Q: The target is a PssE/Cps14G family polysaccharide biosynthesis glycosyltransferase from Bacteroidales.

Target sequence: MIFITVGTQPQLFKRLFDEIVRLVENGTIMDDIVAQTGFNSVNSDKIKTFDFIPSQQLLEYVNKADLIVSHGGTGSIIPALKLGKKVIGIPRLSKFGEHINDHQMDLINQLSAEGFIIPIYDIKELGPKIIESINFVPKKFVSGQSEIISKISEFINNN

Starting minibinder: MTKEELINIFKERVKVLKGVEKLVKKDKKKQVKKLLKLVKKGLKKIKKMDLKTEEEVEKGRDKVDDFIMKHLDDKERKAFKLIRILVFN

Computed backbone of the complex, before any changes:
Amino acid sequence: MIFITVGTQPQLFKRLFDEIVRLVENGTIMDDIVAQTGFNSVNSDKIKTFDFIPSQQLLEYVNKADLIVSHGGTGSIIPALKLGKKVIGIPRLSKFGEHINDHQMDLINQLSAEGFIIPIYDIKELGPKIIESINFVPKKFVSGQSEIISKISEFINNN
Amino acid sequence: MTKEELINIFKERVKVLKGVEKLVKKDKKKQVKKLLKLVKKGLKKIKKMDLKTEEEVEKGRDKVDDFIMKHLDDKERKAFKLIRILVFN
């Protein structure tokens, strides 16, 4: 199962859902798809959708998923990484009216550089990257306080 | 995310940066003290904001992050970005 989540922002993330619908309707993606859509409309009977769901139910879908496709929000990506999940990250961009700024780009760039996620910047990459994700082995996400302190200290010392 | 959750994230970043200050090389301690001071200022700014909805909390977080970033050079920004990723709940 592929789980898609786009946060609760009022701006539409239309290019993502248009591409997901295209890939599902043309048979490129055969996996079961569940999407948290926020304010977006999705026109496909092949995708199970929720506009907004409680955080506990959201985590249940994240835990069941083989792959997470997420916007560039820390509230969406970090919990999935803590569960050891494969994540494709797609930043909402101001040039498409998807966000008020481009801070999601910075998060996606940093997480991909660390080896935690697969980034997408051009939505046409989504199909190929879903296929590529089968063999992706994400770097283990650090979550203990002493490990976090050590990793940040090491980063600062070596840069 | 709620305002209280955002406050707790920033409190945890303060705790982590205090630990980082103890472990870094002597020549890096000044950089870490600068980051710690800015994150503490960010925490104070968040506490004063009237943030009621998730959208308001996210915008408030972004404003504080932008405030911190503009006082940092490129190396310091990379360190702060790593803190944001690792110190989130």

A: Every structure and binding outcome here is predicted from a modelled interface, not measured.

Q: Does changing valine 32 to tyrosine and isoleucine 85 to glutamate make a better binder?

A: No, a worse one is predicted, so the start remains the reference. Val32 rests against target Ile156, and Ile85 against target Leu107, Gln110, Leu111 and Phe141. The candidate cannot be placed reliably, but burying a charge in that largely hydrophobic pocket is plausibly costly.

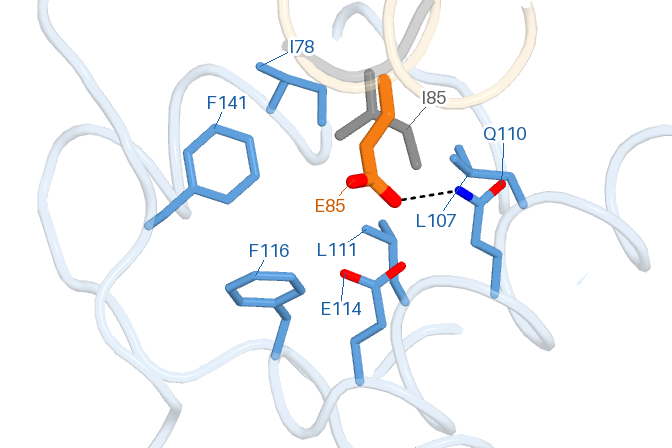
Isoleucine 85 to glutamate near target Leu107, Leu111 and Phe141, with the old side chain gray, the new orange and target residues blue. Here and below, any dashes link polar atoms that lie close in one sampled model; the description keeps to bonds found in a majority of the models.

Q: True or false: lysine 59 to glutamine with phenylalanine 88 to serine favors binding.

A: True, as modelled, and this becomes the reference. Gln59 reaches target Ile100, where lysine had no lasting contact, and binder Asp62 hydrogen-bonds to target His103. Ser88 only grazes target Ile78, suggesting the ring that packed there is dispensable.

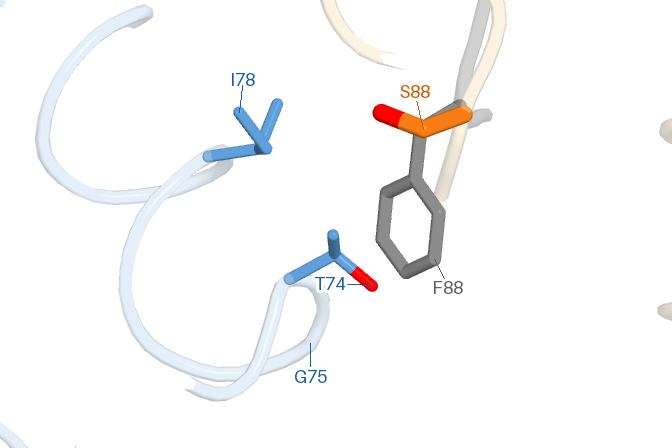
Phenylalanine 88 to serine, beside target Thr74, Gly75 and Ile78.

Q: Can I order lysine 25 to histidine, lysine 81 to methionine and leucine 82 to methionine without losing binding?

A: Yes, predicted binding improves, and all three carry forward. Met81 trades a backbone hydrogen bond to target Gln110 for packing against target Asp106, Leu107 and Gln110. Met82 leaves target Ile152 for Gln110 and Glu114 while keeping Phe155. Flexible, uncharged methionines may suit this mixed surface. His25 preserves the contacts with target Asn157.

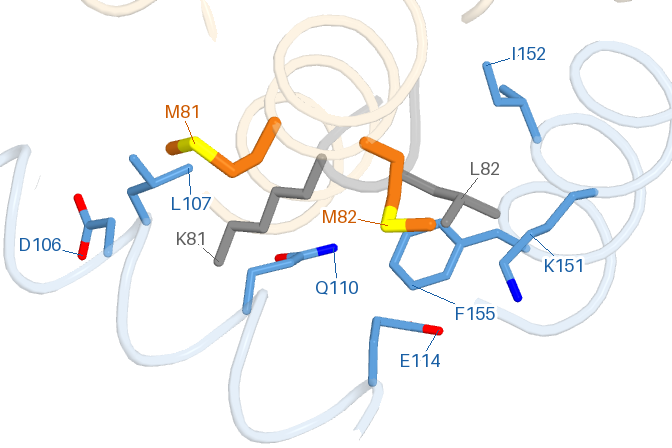
Lysine 81 and leucine 82 to methionine, with target Leu107, Gln110 and Phe155.

Q: Are methionine 69 to leucine, arginine 77 to lysine and lysine 78 to arginine likely to strengthen binding?

A: Yes, that is the prediction, making this the reference. Leu69 settles against target His103, which methionine only brushed, and binder Ile85 gains target Phe116, so closer packing may explain it. Lys77 skims target Asp106, while Arg78 keeps target Phe155 but loses a backbone hydrogen bond to Gln110.

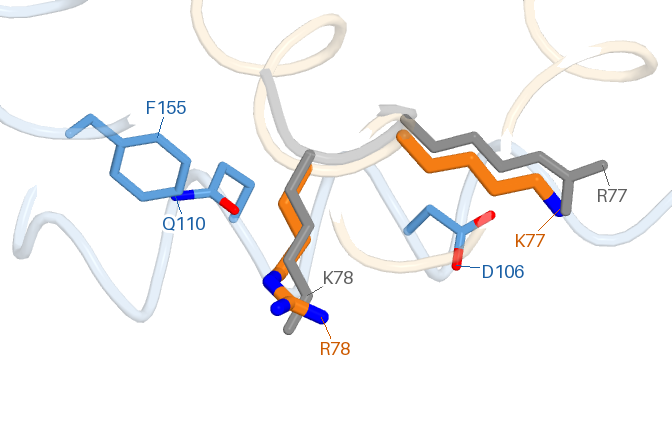
Arginine 77 to lysine and lysine 78 to arginine, near target Asp106, Gln110 and Phe155.

Q: Suppose I change glutamate 12 to glutamine, glutamate 54 to aspartate and lysine 77 to glutamate. Is the binder poorer?

A: Yes, it is predicted to be poorer, so the reference stands. The shorter Asp54 loses glutamate's hydrogen bonds to target Ser55, a plausible cause. Gln12 and Glu77 lose faint contacts with target Gln145 and Asp106, respectively.

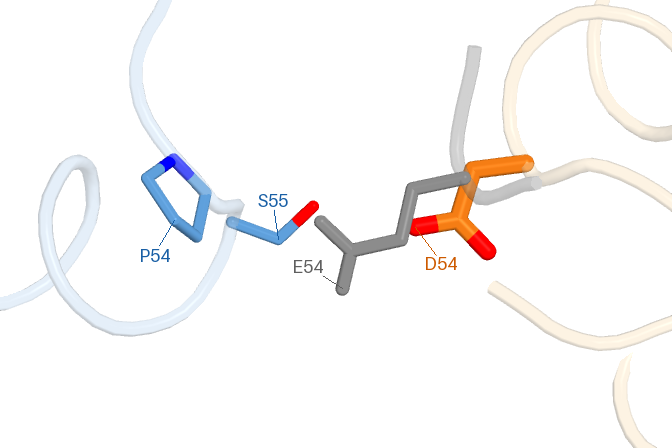
Glutamate 54 to aspartate, beside target Pro54 and Ser55.

Q: How does predicted affinity change with valine 24 to glutamine, histidine 25 to threonine and arginine 78 to lysine?

A: It holds about steady, and the reference stays. The binder's loop gives up its contacts with target Ile156 and Asn157, but Gln24 hydrogen-bonds to target Ser153, perhaps compensating. Lys78 lies against target Phe155 as arginine does.

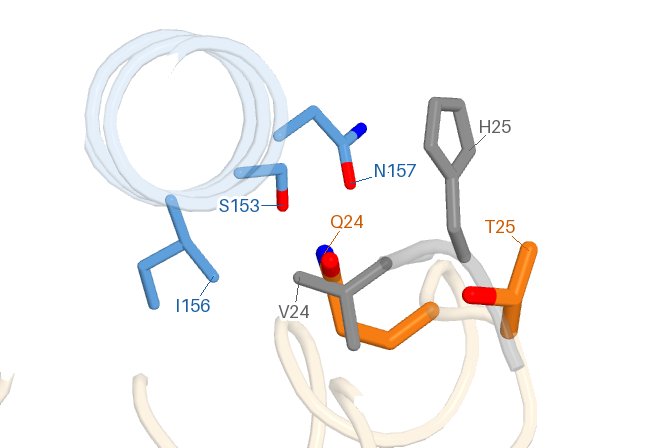
Valine 24 to glutamine and histidine 25 to threonine, with target Ser153, Ile156 and Asn157.

Q: Do glutamate 12 to glutamine, leucine 69 to phenylalanine and leucine 86 to alanine make a better binder?

A: No, a worse one is expected. Leu86 spans target Phe141, Ile148, Lys151 and Ile152, whereas alanine reaches only Ile148, probably leaving a hydrophobic gap. Phe69 still meets target His103, and Gln12 drifts from target Gln145.

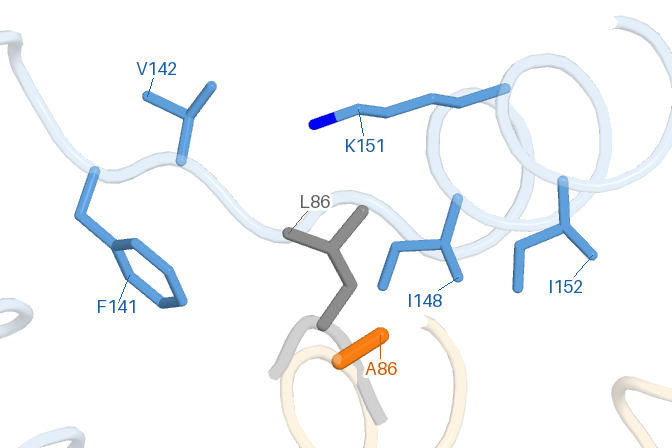
Leucine 86 to alanine, among target Phe141, Ile148, Lys151 and Ile152.

Q: True or false: valine 20 to alanine, glutamine 59 to methionine and arginine 78 to lysine favor binding.

A: False; predicted binding falls sharply. Val20, in the first helix, sits against target Ile149 and Ile152, which alanine scarcely reaches. That loss seems the likeliest cause, since Met59 gives up only a faint contact with target Thr8 and Lys78 also appears in a neutral candidate.

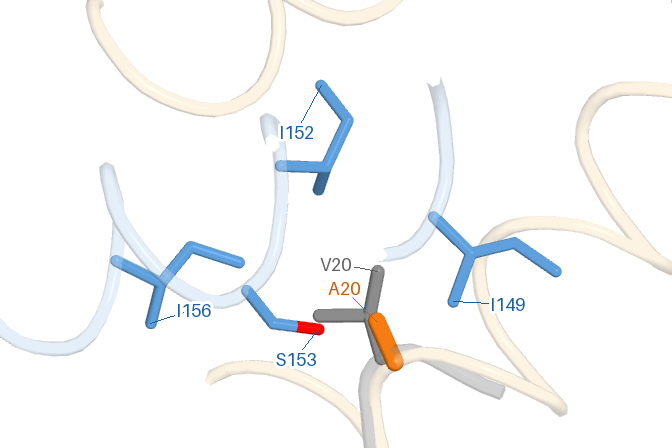
Valine 20 to alanine, facing target Ile149 and Ile152.

Q: Can I safely order glutamate 58 to tyrosine, methionine 82 to alanine and isoleucine 85 to tyrosine?

A: No, binding is expected to drop steeply. Ala82 loses methionine's packing against target Gln110, Glu114, Lys151 and Phe155. Tyr85 stays in the pocket but misses target Phe116, and Tyr58 finds no partner. Binder Glu54 also loses its bonds to target Ser55, so the damage may be distributed.

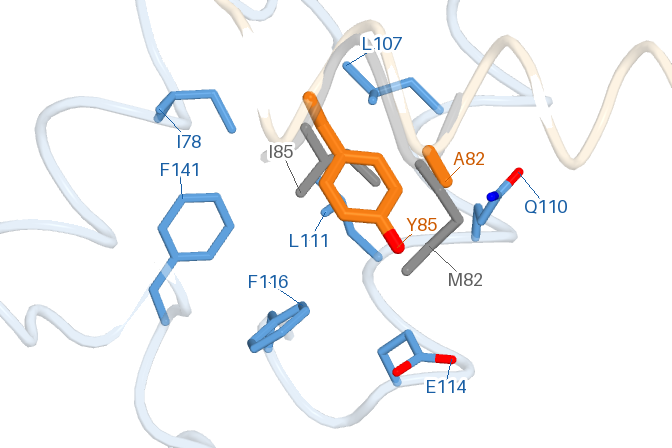
Methionine 82 to alanine and isoleucine 85 to tyrosine, near target Gln110, Leu111 and Phe116.

Q: Are histidine 25 to lysine, methionine 82 to leucine and isoleucine 85 to leucine likely to strengthen binding?

A: No, they are predicted to weaken it greatly. Lys25 keeps target Asn157, and Leu82 returns to target Ile152 and Phe155. Leu85 picks up target Glu114 but loses Ile78, Leu107, Gln110 and Phe141. Leucine matches isoleucine in size but branches differently, so shape may matter here.

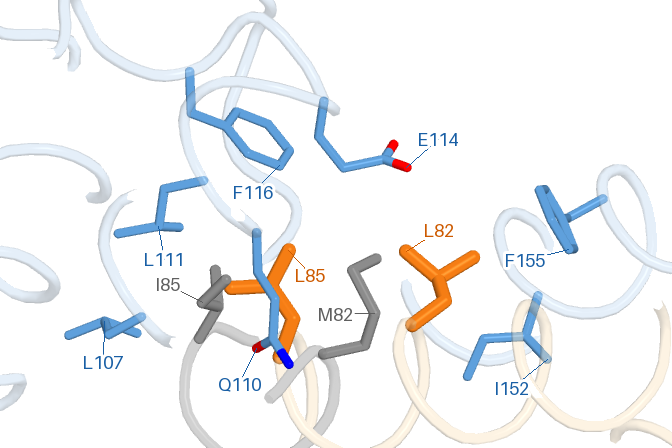
Methionine 82 and isoleucine 85 to leucine, with target Leu111, Phe116 and Phe155.

Q: Suppose I change glutamate 54 to histidine and arginine 61 to histidine. Is the binder poorer?

A: Yes, far poorer in the prediction. Neither histidine in this third helix engages the target. Arg61 only skims target Thr74 and Gly75, so losing the hydrogen bonds from Glu54 to target Ser55 probably matters more.

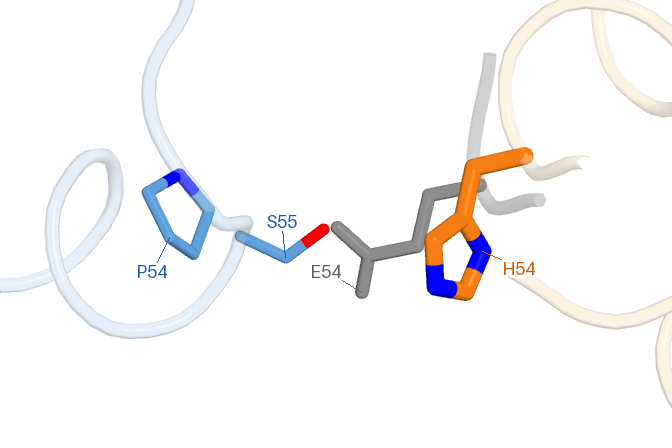
Glutamate 54 to histidine, beside target Pro54 and Ser55.

Q: Describe the effect of lysine 28 to threonine, methionine 82 to lysine and isoleucine 83 to tyrosine.

A: Predicted affinity falls a long way. In the reference, Lys28 contacts target Ile156, Asn157 and Asn159, Met82 touches target Lys151, and Ile83 meets target Ile152. Charge repulsion at 82 or crowding at 83 is conceivable, but there is no dependable structure to check.

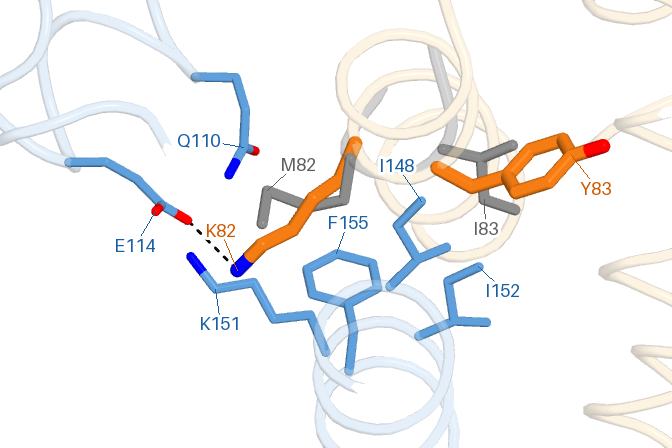
Methionine 82 to lysine and isoleucine 83 to tyrosine, near target Lys151, Ile152 and Phe155.

Q: Do lysine 28 to isoleucine, aspartate 66 to histidine and isoleucine 85 to leucine make a better binder?

A: No, a much worse one is predicted. Besides altering Lys28 and Ile85, this candidate removes the carboxylate that hydrogen-bonds to target Asn101 and His103. Its placement is too uncertain to apportion blame.

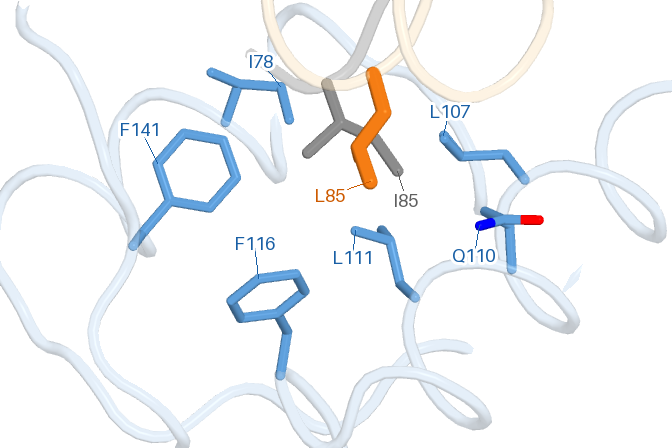
Isoleucine 85 to leucine, among target Ile78, Leu107 and Phe141.

Q: True or false: glutamate 12 to glutamine with isoleucine 85 to leucine favors binding.

A: False; modelled binding is far weaker. Gln12 brushes target Gln145 just as glutamate does, while Leu85 retains only target Ile78 and Leu111. This again suggests leucine fits the pocket badly, although it never appears alone.

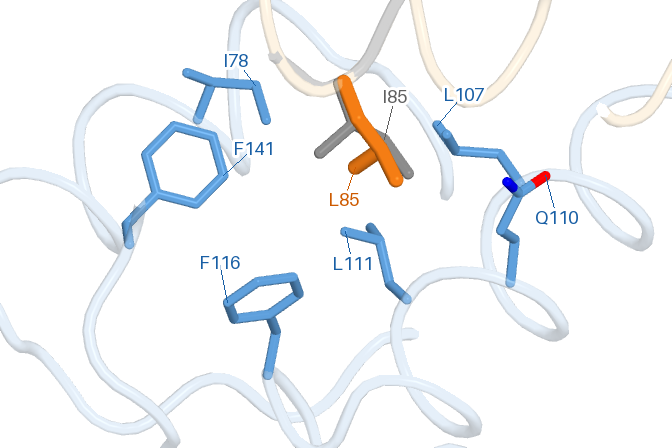
Isoleucine 85 to leucine, with target Ile78, Leu111 and Phe116.

Q: Can I order valine 16 to alanine, glutamate 54 to aspartate and arginine 78 to lysine without worry?

A: No, predicted binding drops, leaving the reference unchanged. Ala16 loses valine's packing against target Ile148 and Ile149. Asp54 still bonds to target Ser55, though no longer to its backbone, and Lys78 keeps target Phe155. Shorter reach at 16 and 54 may be responsible.

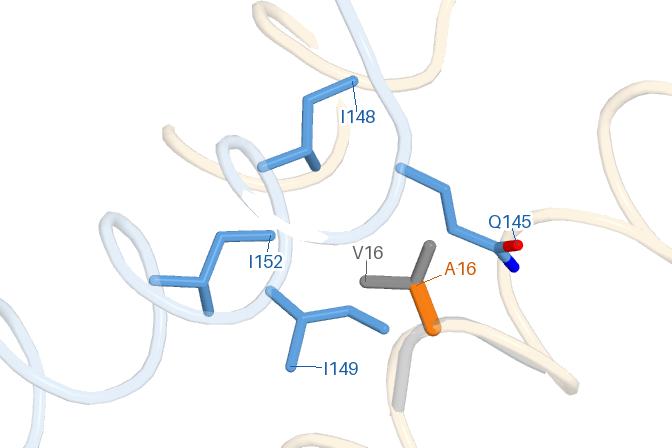
Valine 16 to alanine, facing target Ile148 and Ile149.

Q: Are glutamate 12 to asparagine, aspartate 62 to serine and lysine 70 to aspartate likely to strengthen binding?

A: Yes, stronger binding is predicted, and this becomes the reference. Lys70 had no stable partner, whereas Asp70 hydrogen-bonds to target His103, a natural match for a carboxylate and possibly the source of the gain. Ser62 grazes target Gln9 as aspartate did, and Asn12 loses a marginal contact with target Gln145.

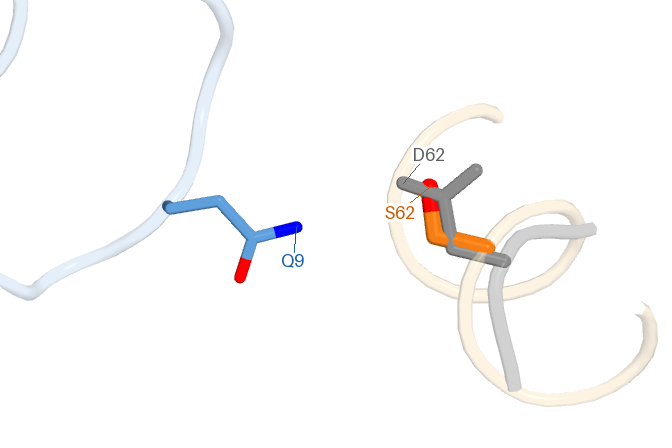
Aspartate 62 to serine, beside target Gln9.

Q: Suppose I change aspartate 27 to serine and glutamate 55 to lysine. Is the binder poorer?

A: No, predicted binding is about as good, and the reference stays. Position 27 has no lasting target contact either way. Lys55 keeps target Thr8 but loses Phe52, while binder Val20 gains target Ser153, perhaps an even trade.

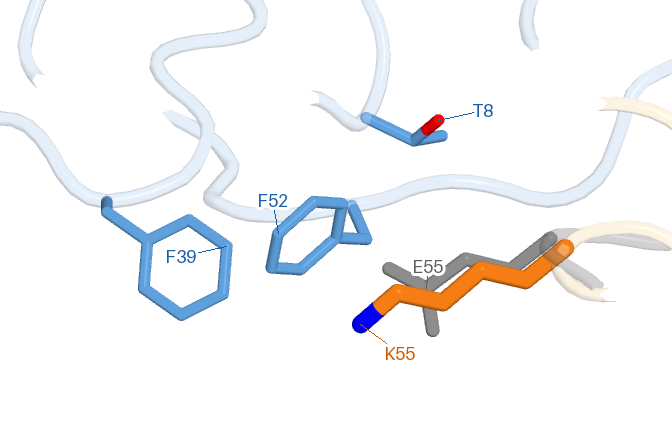
Glutamate 55 to lysine, near target Thr8, Phe39 and Phe52.

Q: Which candidate is best overall?

A: The current reference, predicted to bind far better than the start. It carries Asn12, His25, Gln59, Ser62, Leu69, Asp70, Lys77, Arg78, Met81, Met82 and Ser88.

Its sequence: MTKEELINIFKNRVKVLKGVEKLVHKDKKKQVKKLLKLVKKGLKKIKKMDLKTEEEVEQGRSKVDDFILDHLDDKEKRAFMMIRILVSN

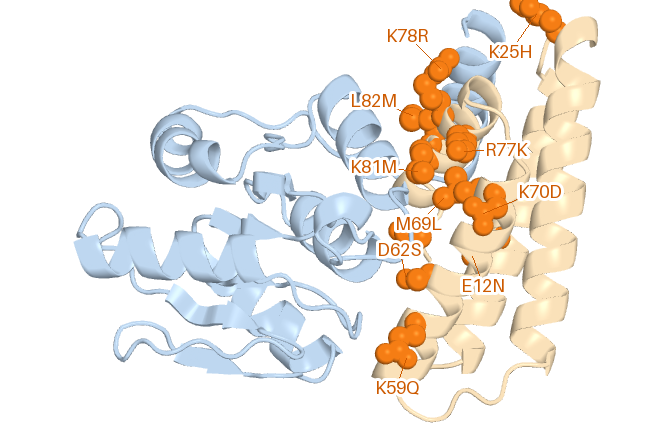
The final complex, with the target pale blue, the binder pale orange and side chains that differ from the start as orange spheres.

Q: What does this target want from a binder?

A: The predictions favor closely fitted hydrophobic side chains on the binder's fourth helix: Ile85 in the pocket around target Leu107, Leu111 and Phe141, Leu86 against target Ile148 and Ile152, and methionines at 81 and 82 beside target Gln110. On the first helix, they favor Val16 and Val20 against target Ile149. On the third, they favor carboxylates, with Glu54 reaching target Ser55, and Asp66 and Asp70 bonding to target His103, where binder Leu69 also packs.

Binder positions 24, 25, 27, 55 and 78 look more tolerant. Because replacements come in groups, individual effects are inferred, but the predictions argue against glutamate, tyrosine or even leucine at 85, alanine at 16, 20, 82 or 86, and aspartate or histidine at 54.